Interviewer: The target is a BON domain-containing protein from Burkholderiaceae, and the site is a helical face with adjoining loops and strand.

Its sequence: MPGRAEGDREQRPAATTDLSAEKTKQSVSDSAITTKVKTTLLATKDLKSTGIHVKTRNGTVNLSGSVPTKEQHQLAVDTTRSAEGVSSVNDKLKVLSR

The starting antibody Fv: VH: QVQLQESGPGLVKPSETLSLTCTVSGFPVIDGNWHWVRQAPGKGLEWLGVIAPLLSTKYNTPFTSRLTISVDTSKNQFSLKLSSVTAADTAVYYCARQSLSAFDHWGQGTLVTVSS VL: EIVLTQSPDFQSVTPKEKVTITCRASQSVNKYLHWYQQKPDQSPKLLIKHASELESGIPSRFSGSGSGTDFTLTINSLEAEDAATYYCQQTQSWPVTFGQGTKLEIK

Predicted starting complex, target first:
């Protein structure tokens, strides 16, 4: 059962503890962040969010696709930045011109 | 025609809680992203935190244990509470609205002095 | 946290001259870098958003440029009313941070 790797694991509890603290700071998985952002956008008044694509990596949310107006662009980005777990937003949304 | 105005006591004793309110006109408080920023005398701007739709909050790291930001939709206000204050918390406190990440509207600021 | 460093800290300037203020970010903020003007005893006033977009009502002598980590605010023909402290701000990542400020005075 005990190997060289097994003996080194006793020091890993301290590293595991540090990893747990890091996971506590990054308390929401990227999948959960994506879901929270999508839900928040859908709940946002005056925002047509069906053309918005949301993808999260390491707490950074990538917004792509389109919205109908500049006002809705503003609202989508602001709403996304403030959602739980979001560290930053990469805004690639376009405003549909008609 | 969005307007913000801070209000609250200008003098707070050490170890007590600093409490301020920002009254918002021209925009529903429930729909906005509302920030608190402070400025110690002769110093730069320091971001404290934000409250956003669905009551989402984020606080600057030094304040996470002492700072609460909340909303009163019936009065169209948002508020700041900072507990356990010291002289280091003496500053002008501003409320601000976020629009496309920039802060396009600011209150006039209110000086809060922490002194015995 | 992203640190913003402005240069210079202070500058005394003759009217009608061109003024350049720089802001350097410790890591990329893309275009989410904004500039504010603060006159004595007043709240900050938004001048430039997203590095280069002039806010409505701001005189065209103000301009901004840059992306990533290196940004510049320019006042092409300084007027007496431009005596103020100028701050850059990043909103790419939480927490929001400001530069330490640049104070401009008129000679």
């Amino acid at each position: 059962m005990p190997g060289r790797a097994e003996g080194d694991r006793e020091q890993r509890p301290a590293a595991t503890t540090d990893l747990s603290a890091e996971k506590t700071k990054q308390s929401v998985s990227d999948s959960a962040i994506t879901t929270k952002v999508k839900t928040t956008l859908l709940a946002t008044k005056d925002l047509k969010s069906t053309g918005i694509h949301v993808k999260t990596r390491n707490g950074t949310v990538n917004l792509s696709g389109s919205v109908p107006t500049k006002e809705q662009h503003q609202l989508a980005v602001d709403t996304t930045r403030s959602a739980e777990g979001v560290s930053s937003v990469n805004d690639k949304l376009k405003v549909l011109s008609r | 025609q969005v307007q913000l105005q801070e209000s609250g006591p200008g003098l707070v004793k050490p170890s007590e809680t600093l409490s301020l309110t920002c009254t918002v006109s021209g925009f529903p408080v429930i729909d906005g992203n509302w920030h608190w920023v402070r400025q110690a005398p002769g110093k730069g701007l320091e971001w404290l935190g934000v409250i956003a739709p669905l009551l989402s909050t984020k606080y600057n790291t030094p304040f996470t244990s002492r700072l609460t930001i909340s909303v009163d939709t019936s009065k169209n206000q948002f508020s700041l509470k900072l507990s356990s204050v010291t002289a280091a918390d003496t500053a002008v406190y501003y409320c601000a609205r976020q629009s496309l990440s920039a802060f396009d509207h600011w209150g006039q600021g209110t000086l809060v002095t922490v002194s015995s | 946290e992203i640190v913003l460093t402005q240069s210079p800290d202070f500058q005394s300037v003759t009217p009608k001259e061109k003024v350049t203020i720089t802001c350097r970010a410790s890591q990329s903020v893309n275009k989410y870098l904004h500039w504010y003007q603060q006159k004595p005893d007043q709240s900050p006033k938004l001048l430039i958003k997203h590095a280069s977009e002039l806010e409505s009502g701001i005189p065209s002598r103000f301009s901004g440029s840059g992306s990533g980590t290196d940004f510049t605010l320019t006042i092409n023909s300084l007027e007496a009313e431009d005596a103020a402290t100028y701050y850059c701000q990043q909103t790419q990542s939480w927490p929001v941070t400001f530069g330490q400020g640049t104070k401009l005075e008129i000679k």

How should we read the comparisons?

Designer: Structures and binding changes alike are computed, and none is measured. HC and LC mark the antibody's heavy and light chains, each numbered sequentially.

Interviewer: HC Asn33, in CDR-H1, hydrogen-bonds to target Ser82. Is phenylalanine in its place expected to increase affinity?

Designer: Yes, an increase is expected, making this the best design so far. The ring rests against target Asp78, Thr79 and Ser82. Covering that helix probably outweighs losing the hydrogen bond and some CDR-H3 contact with Asp78.

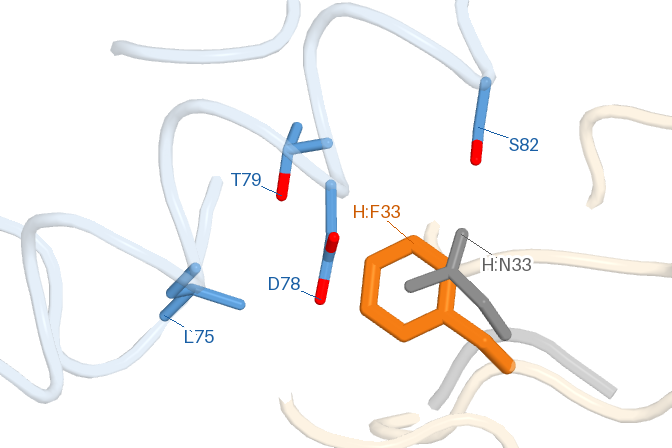
Phenylalanine (orange) in place of HC Asn33 (gray), with target Leu75, Asp78, Thr79 and Ser82 (blue). The close-ups each come from a single predicted structure, whose polar contacts are dashed; the text goes by what most predictions agree on, which may be fewer bonds.

Interviewer: With serine in place of that helix-covering HC Phe33, is binding preserved, improved or reduced?

Designer: Reduced, in the prediction. Serine makes no lasting contact and seems too small to cover the surface. Phenylalanine stays.

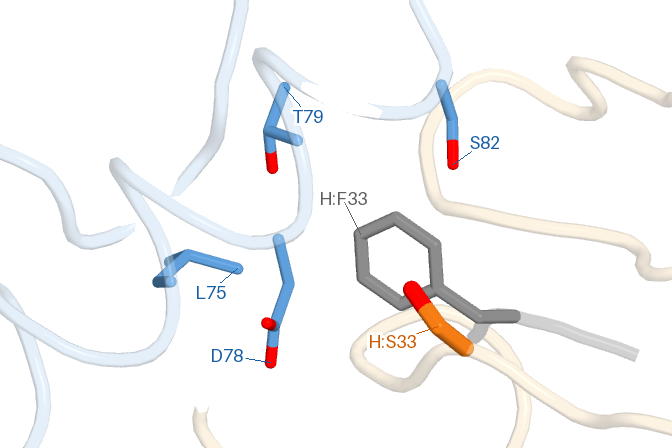
Serine in place of HC Phe33, with target Leu75, Asp78, Thr79 and Ser82.

Interviewer: HC Gln98, in CDR-H3, hydrogen-bonds to target Asp78. Would arginine in its place tighten or loosen the grip?

Designer: Loosen it, the model predicts, so glutamine remains. Arginine bonds to target Ser82 instead; its long, charged side chain may fit poorly beside Asp78.

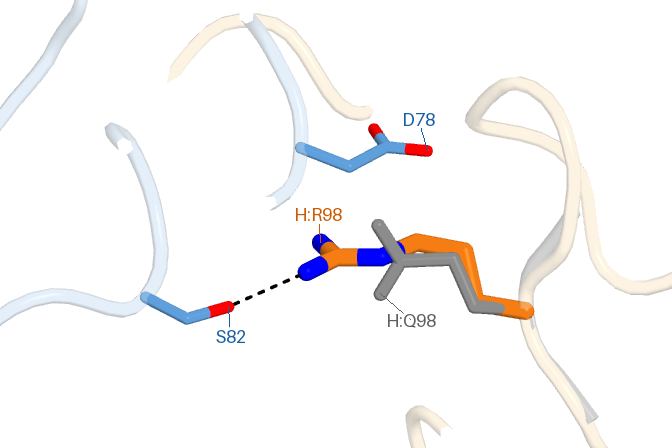
Arginine in place of HC Gln98, with target Asp78 and Ser82.

Interviewer: HC Ala52, in CDR-H2, grazes target Ser82. In what direction, if any, would threonine in its place move binding?

Designer: Sharply downward, as computed, so alanine stays. This mutant has no reliable pose, leaving its contacts unknown. A branched side chain might crowd the helix.

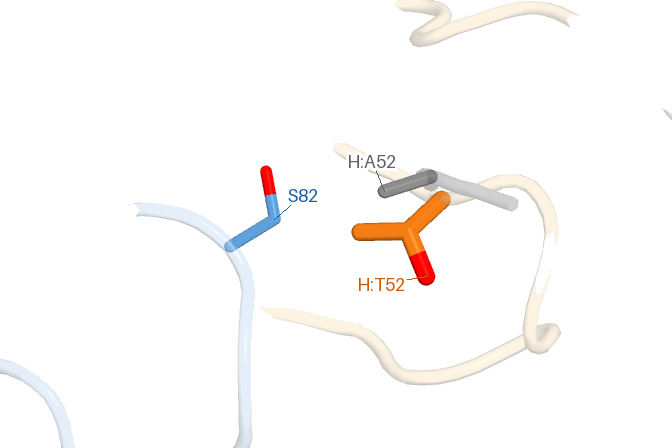
Threonine in place of HC Ala52, laid onto the earlier design's pose, with target Ser82.

Interviewer: LC Lys31, in CDR-L1, has no stable target contact. Say what histidine in its place does to the interaction.

Designer: Nothing notable; the predicted interaction holds. Histidine finds no partner either, which probably explains the tie. Substitutions that tie are not carried forward.

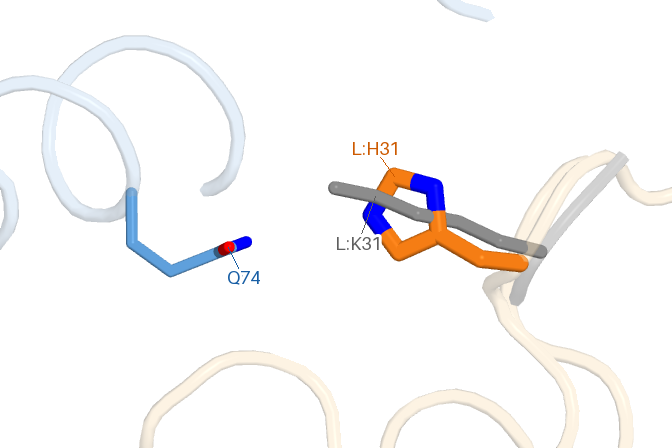
Histidine in place of LC Lys31, with target Gln74.

Interviewer: HC Leu100, in CDR-H3, lies against target Gln74. Will threonine in its place let the antibody engage more strongly?

Designer: No, about as strongly, by prediction. Threonine keeps that contact and its backbone hydrogen-bonds to target Asp78, without evident net benefit.

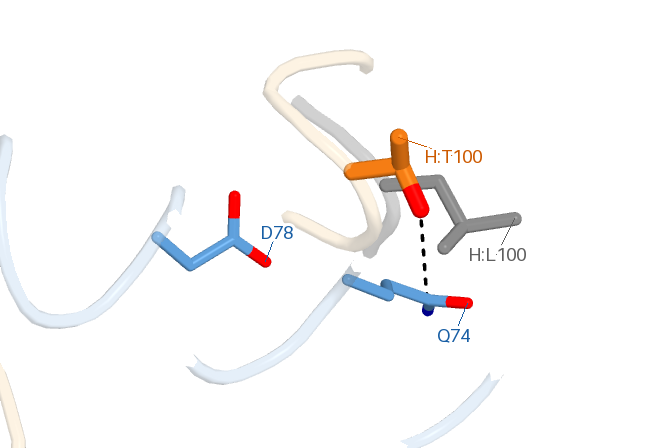
Threonine in place of HC Leu100, the old binder laid onto the new pose, with target Gln74 and Asp78.

Interviewer: In the best design so far, neighbouring HC Ser99 only brushes target Asp78. Is leucine in its place expected to raise affinity?

Designer: No change is expected. Leucine also just skims Asp78, so its bulk apparently goes unused, although the HC Leu100 backbone regains a hydrogen bond to that residue.

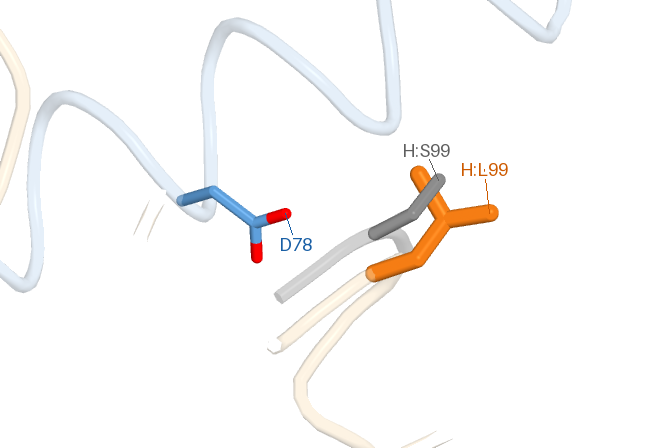
Leucine in place of HC Ser99, with target Asp78.

Interviewer: LC Trp94, in CDR-L3, leans on target Arg81 and Ser87 and hydrogen-bonds to both backbones. Is binding preserved, improved or reduced with valine in its place?

Designer: Preserved, in the model. The ring's contacts vanish, but the backbone-to-backbone bond with Ser87 survives, and HC Lys58 gains a bond to the Arg81 backbone, perhaps compensating.

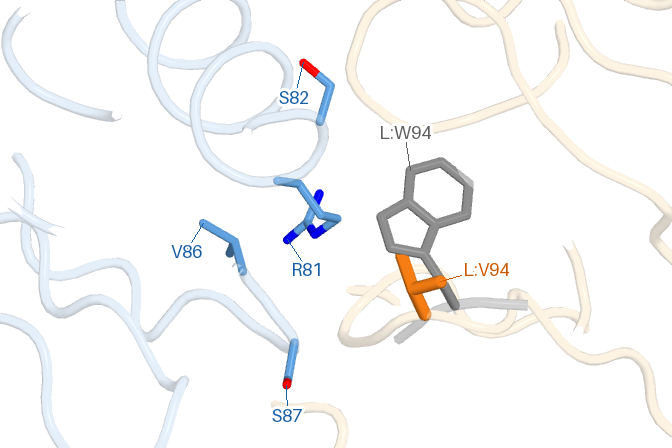
Valine in place of LC Trp94, with target Arg81, Ser82, Val86 and Ser87.

Interviewer: Back to HC Gln98 and its hydrogen bond to target Asp78. Would leucine in its place tighten or loosen the grip?

Designer: Tighten it, by prediction, and this becomes the best design so far. Leucine settles against Asp78, while HC Ser101 gains hydrogen bonds to target Gln74 and Asp78, and LC Tyr32 to Gln74. A compact nonpolar side chain may help those neighbours reach their partners.

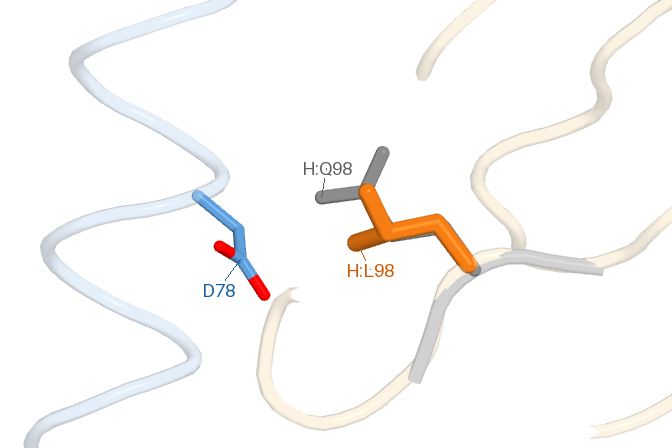
Leucine in place of HC Gln98, the old binder laid onto the new pose, with target Asp78.

Interviewer: HC Leu98 now sits against target Asp78. Which way, if any, would lysine in its place move binding?

Designer: Steeply downward, as modelled, so leucine stays. Lysine forms a salt bridge with Asp78 but brings positive charge near target Arg81. The pose shifts, HC Ser101 loses its bonds to Asp78, and HC Leu54 leaves target Thr40. Repulsion is a plausible cause, and might also contribute to arginine's result.

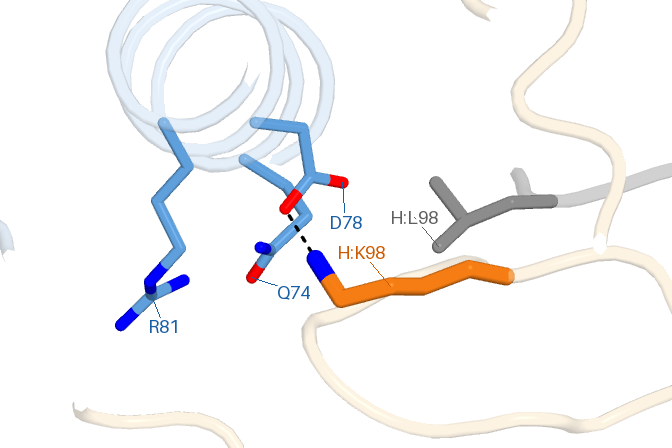
Lysine in place of HC Leu98, with target Gln74, Asp78 and Arg81.

Interviewer: HC Asp31, in CDR-H1, forms a salt bridge with target Lys45. Say what glutamine in its place does.

Designer: Nothing notable to computed binding. Glutamine hardly reaches Lys45, suggesting the bridge adds little, as is common when water competes for the charges.

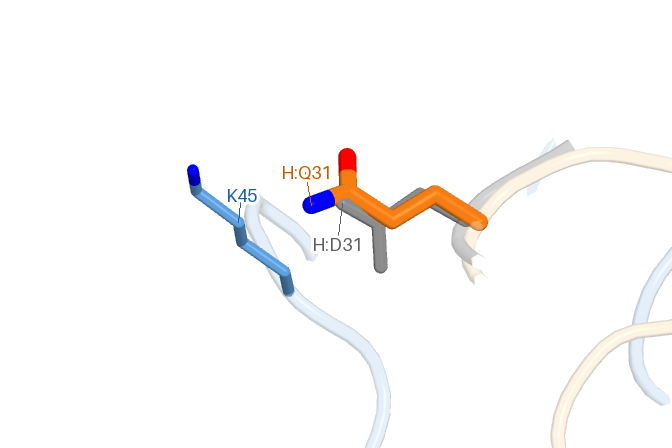
Glutamine in place of HC Asp31, with target Lys45.

Interviewer: The backbone of LC Gln92, in CDR-L3, hydrogen-bonds to target Arg81. Will tyrosine in its place make the antibody engage more strongly?

Designer: No, about as strongly, the model suggests. The bond persists, and both the tyrosine and LC Ser93 now touch target Ser88. The contacts don't explain why nothing is gained.

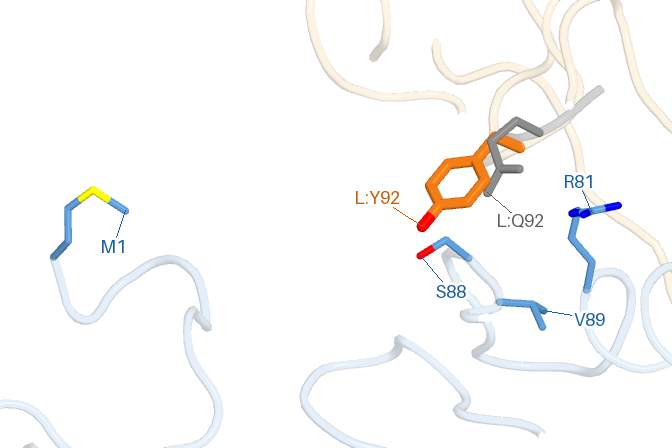
Tyrosine in place of LC Gln92, with target Arg81, Ser88 and Val89.

Interviewer: LC Tyr32, in CDR-L1, rests on target Gln74 and hydrogen-bonds to it and to target Asp91. Is leucine in its place expected to increase affinity?

Designer: No, it is expected to stay level. Leucine merely grazes target Gln74 and Arg81, so tyrosine's bonds may be worth little more than bonds to water.

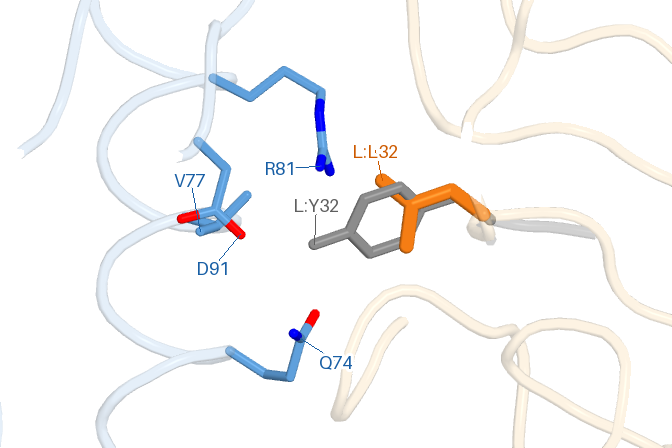
Leucine in place of LC Tyr32, with target Gln74, Val77, Arg81 and Asp91.

Interviewer: HC Thr57, in CDR-H2, makes no consistent target contact. Is binding preserved, improved or reduced with valine in its place?

Designer: Preserved, as predicted. The similarly shaped valine also stays unengaged. Elsewhere, LC Tyr32 loses its bond to target Gln74 at no apparent cost.

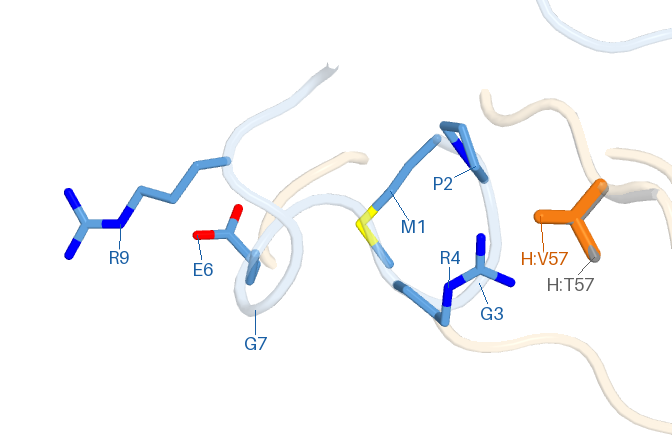
Valine in place of HC Thr57, with target N-terminal residues including Met1, Arg4 and Glu6.

Interviewer: HC Leu100 now touches target Glu71 as well as Gln74. Would serine in its place tighten or loosen the grip?

Designer: Tighten it, in the prediction, and serine is kept. It retains the Gln74 contact and its backbone bonds to target Asp78, though HC Ser101 and LC Tyr32 lose bonds to Gln74, and LC Gln92 to target Arg81. A small polar residue may suit these polar surroundings. Yet threonine makes the same contacts and only ties, in a design lacking HC Leu98, so the reason remains uncertain.

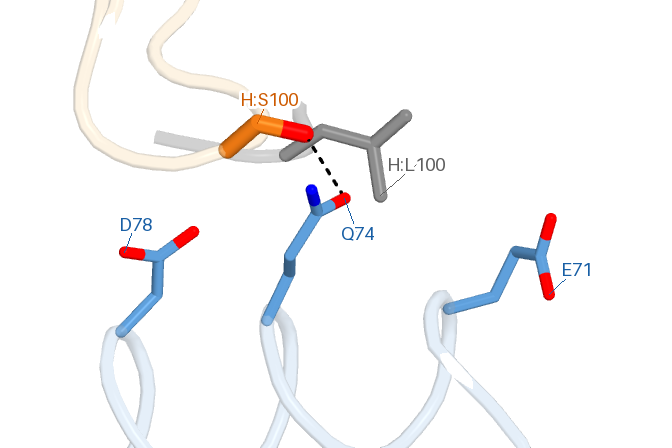
Serine in place of HC Leu100, with target Glu71, Gln74 and Asp78.

Interviewer: Which design is best overall?

Designer: The one combining HC Phe33, Leu98 and Ser100. Its predicted binding is far better than the start's, and its interface is modelled with confidence.

Its sequence: VH: QVQLQESGPGLVKPSETLSLTCTVSGFPVIDGFWHWVRQAPGKGLEWLGVIAPLLSTKYNTPFTSRLTISVDTSKNQFSLKLSSVTAADTAVYYCARLSSSAFDHWGQGTLVTVSS VL: EIVLTQSPDFQSVTPKEKVTITCRASQSVNKYLHWYQQKPDQSPKLLIKHASELESGIPSRFSGSGSGTDFTLTINSLEAEDAATYYCQQTQSWPVTFGQGTKLEIK

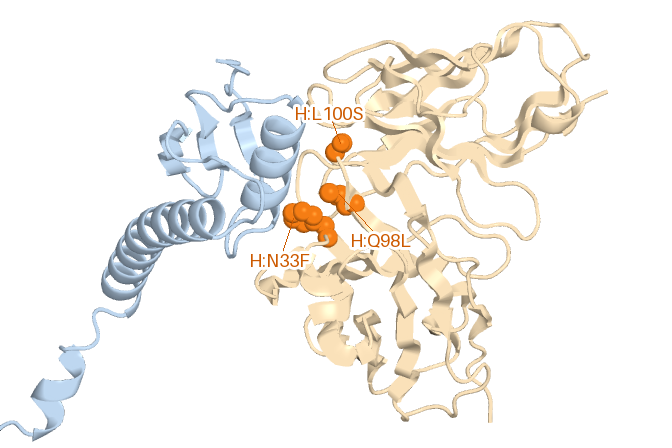
The final complex, target pale blue and antibody pale orange, with side chains that differ from the start as orange spheres.

Interviewer: So what does this target want from a binder?

Designer: The predictions favor close cover of the target helix from Gln74 to Ser82: an aromatic ring at HC 33, an uncharged leucine at HC 98, and a small serine at HC 100, whose backbone joins HC Ser101 in bonding to target Asp78. Around these, HC Leu54, Ser56 and Lys58 and the CDR-L3 backbone supply contacts whose worth no mutant isolates. The substitutions at HC 31, 57 and 99 and LC 31, 32, 92 and 94 leave computed binding about level, even where contacts disappear. The predictions argue against small polar residues at HC 33, positive charge at HC 98, and, with less structural certainty, added bulk at HC Ala52.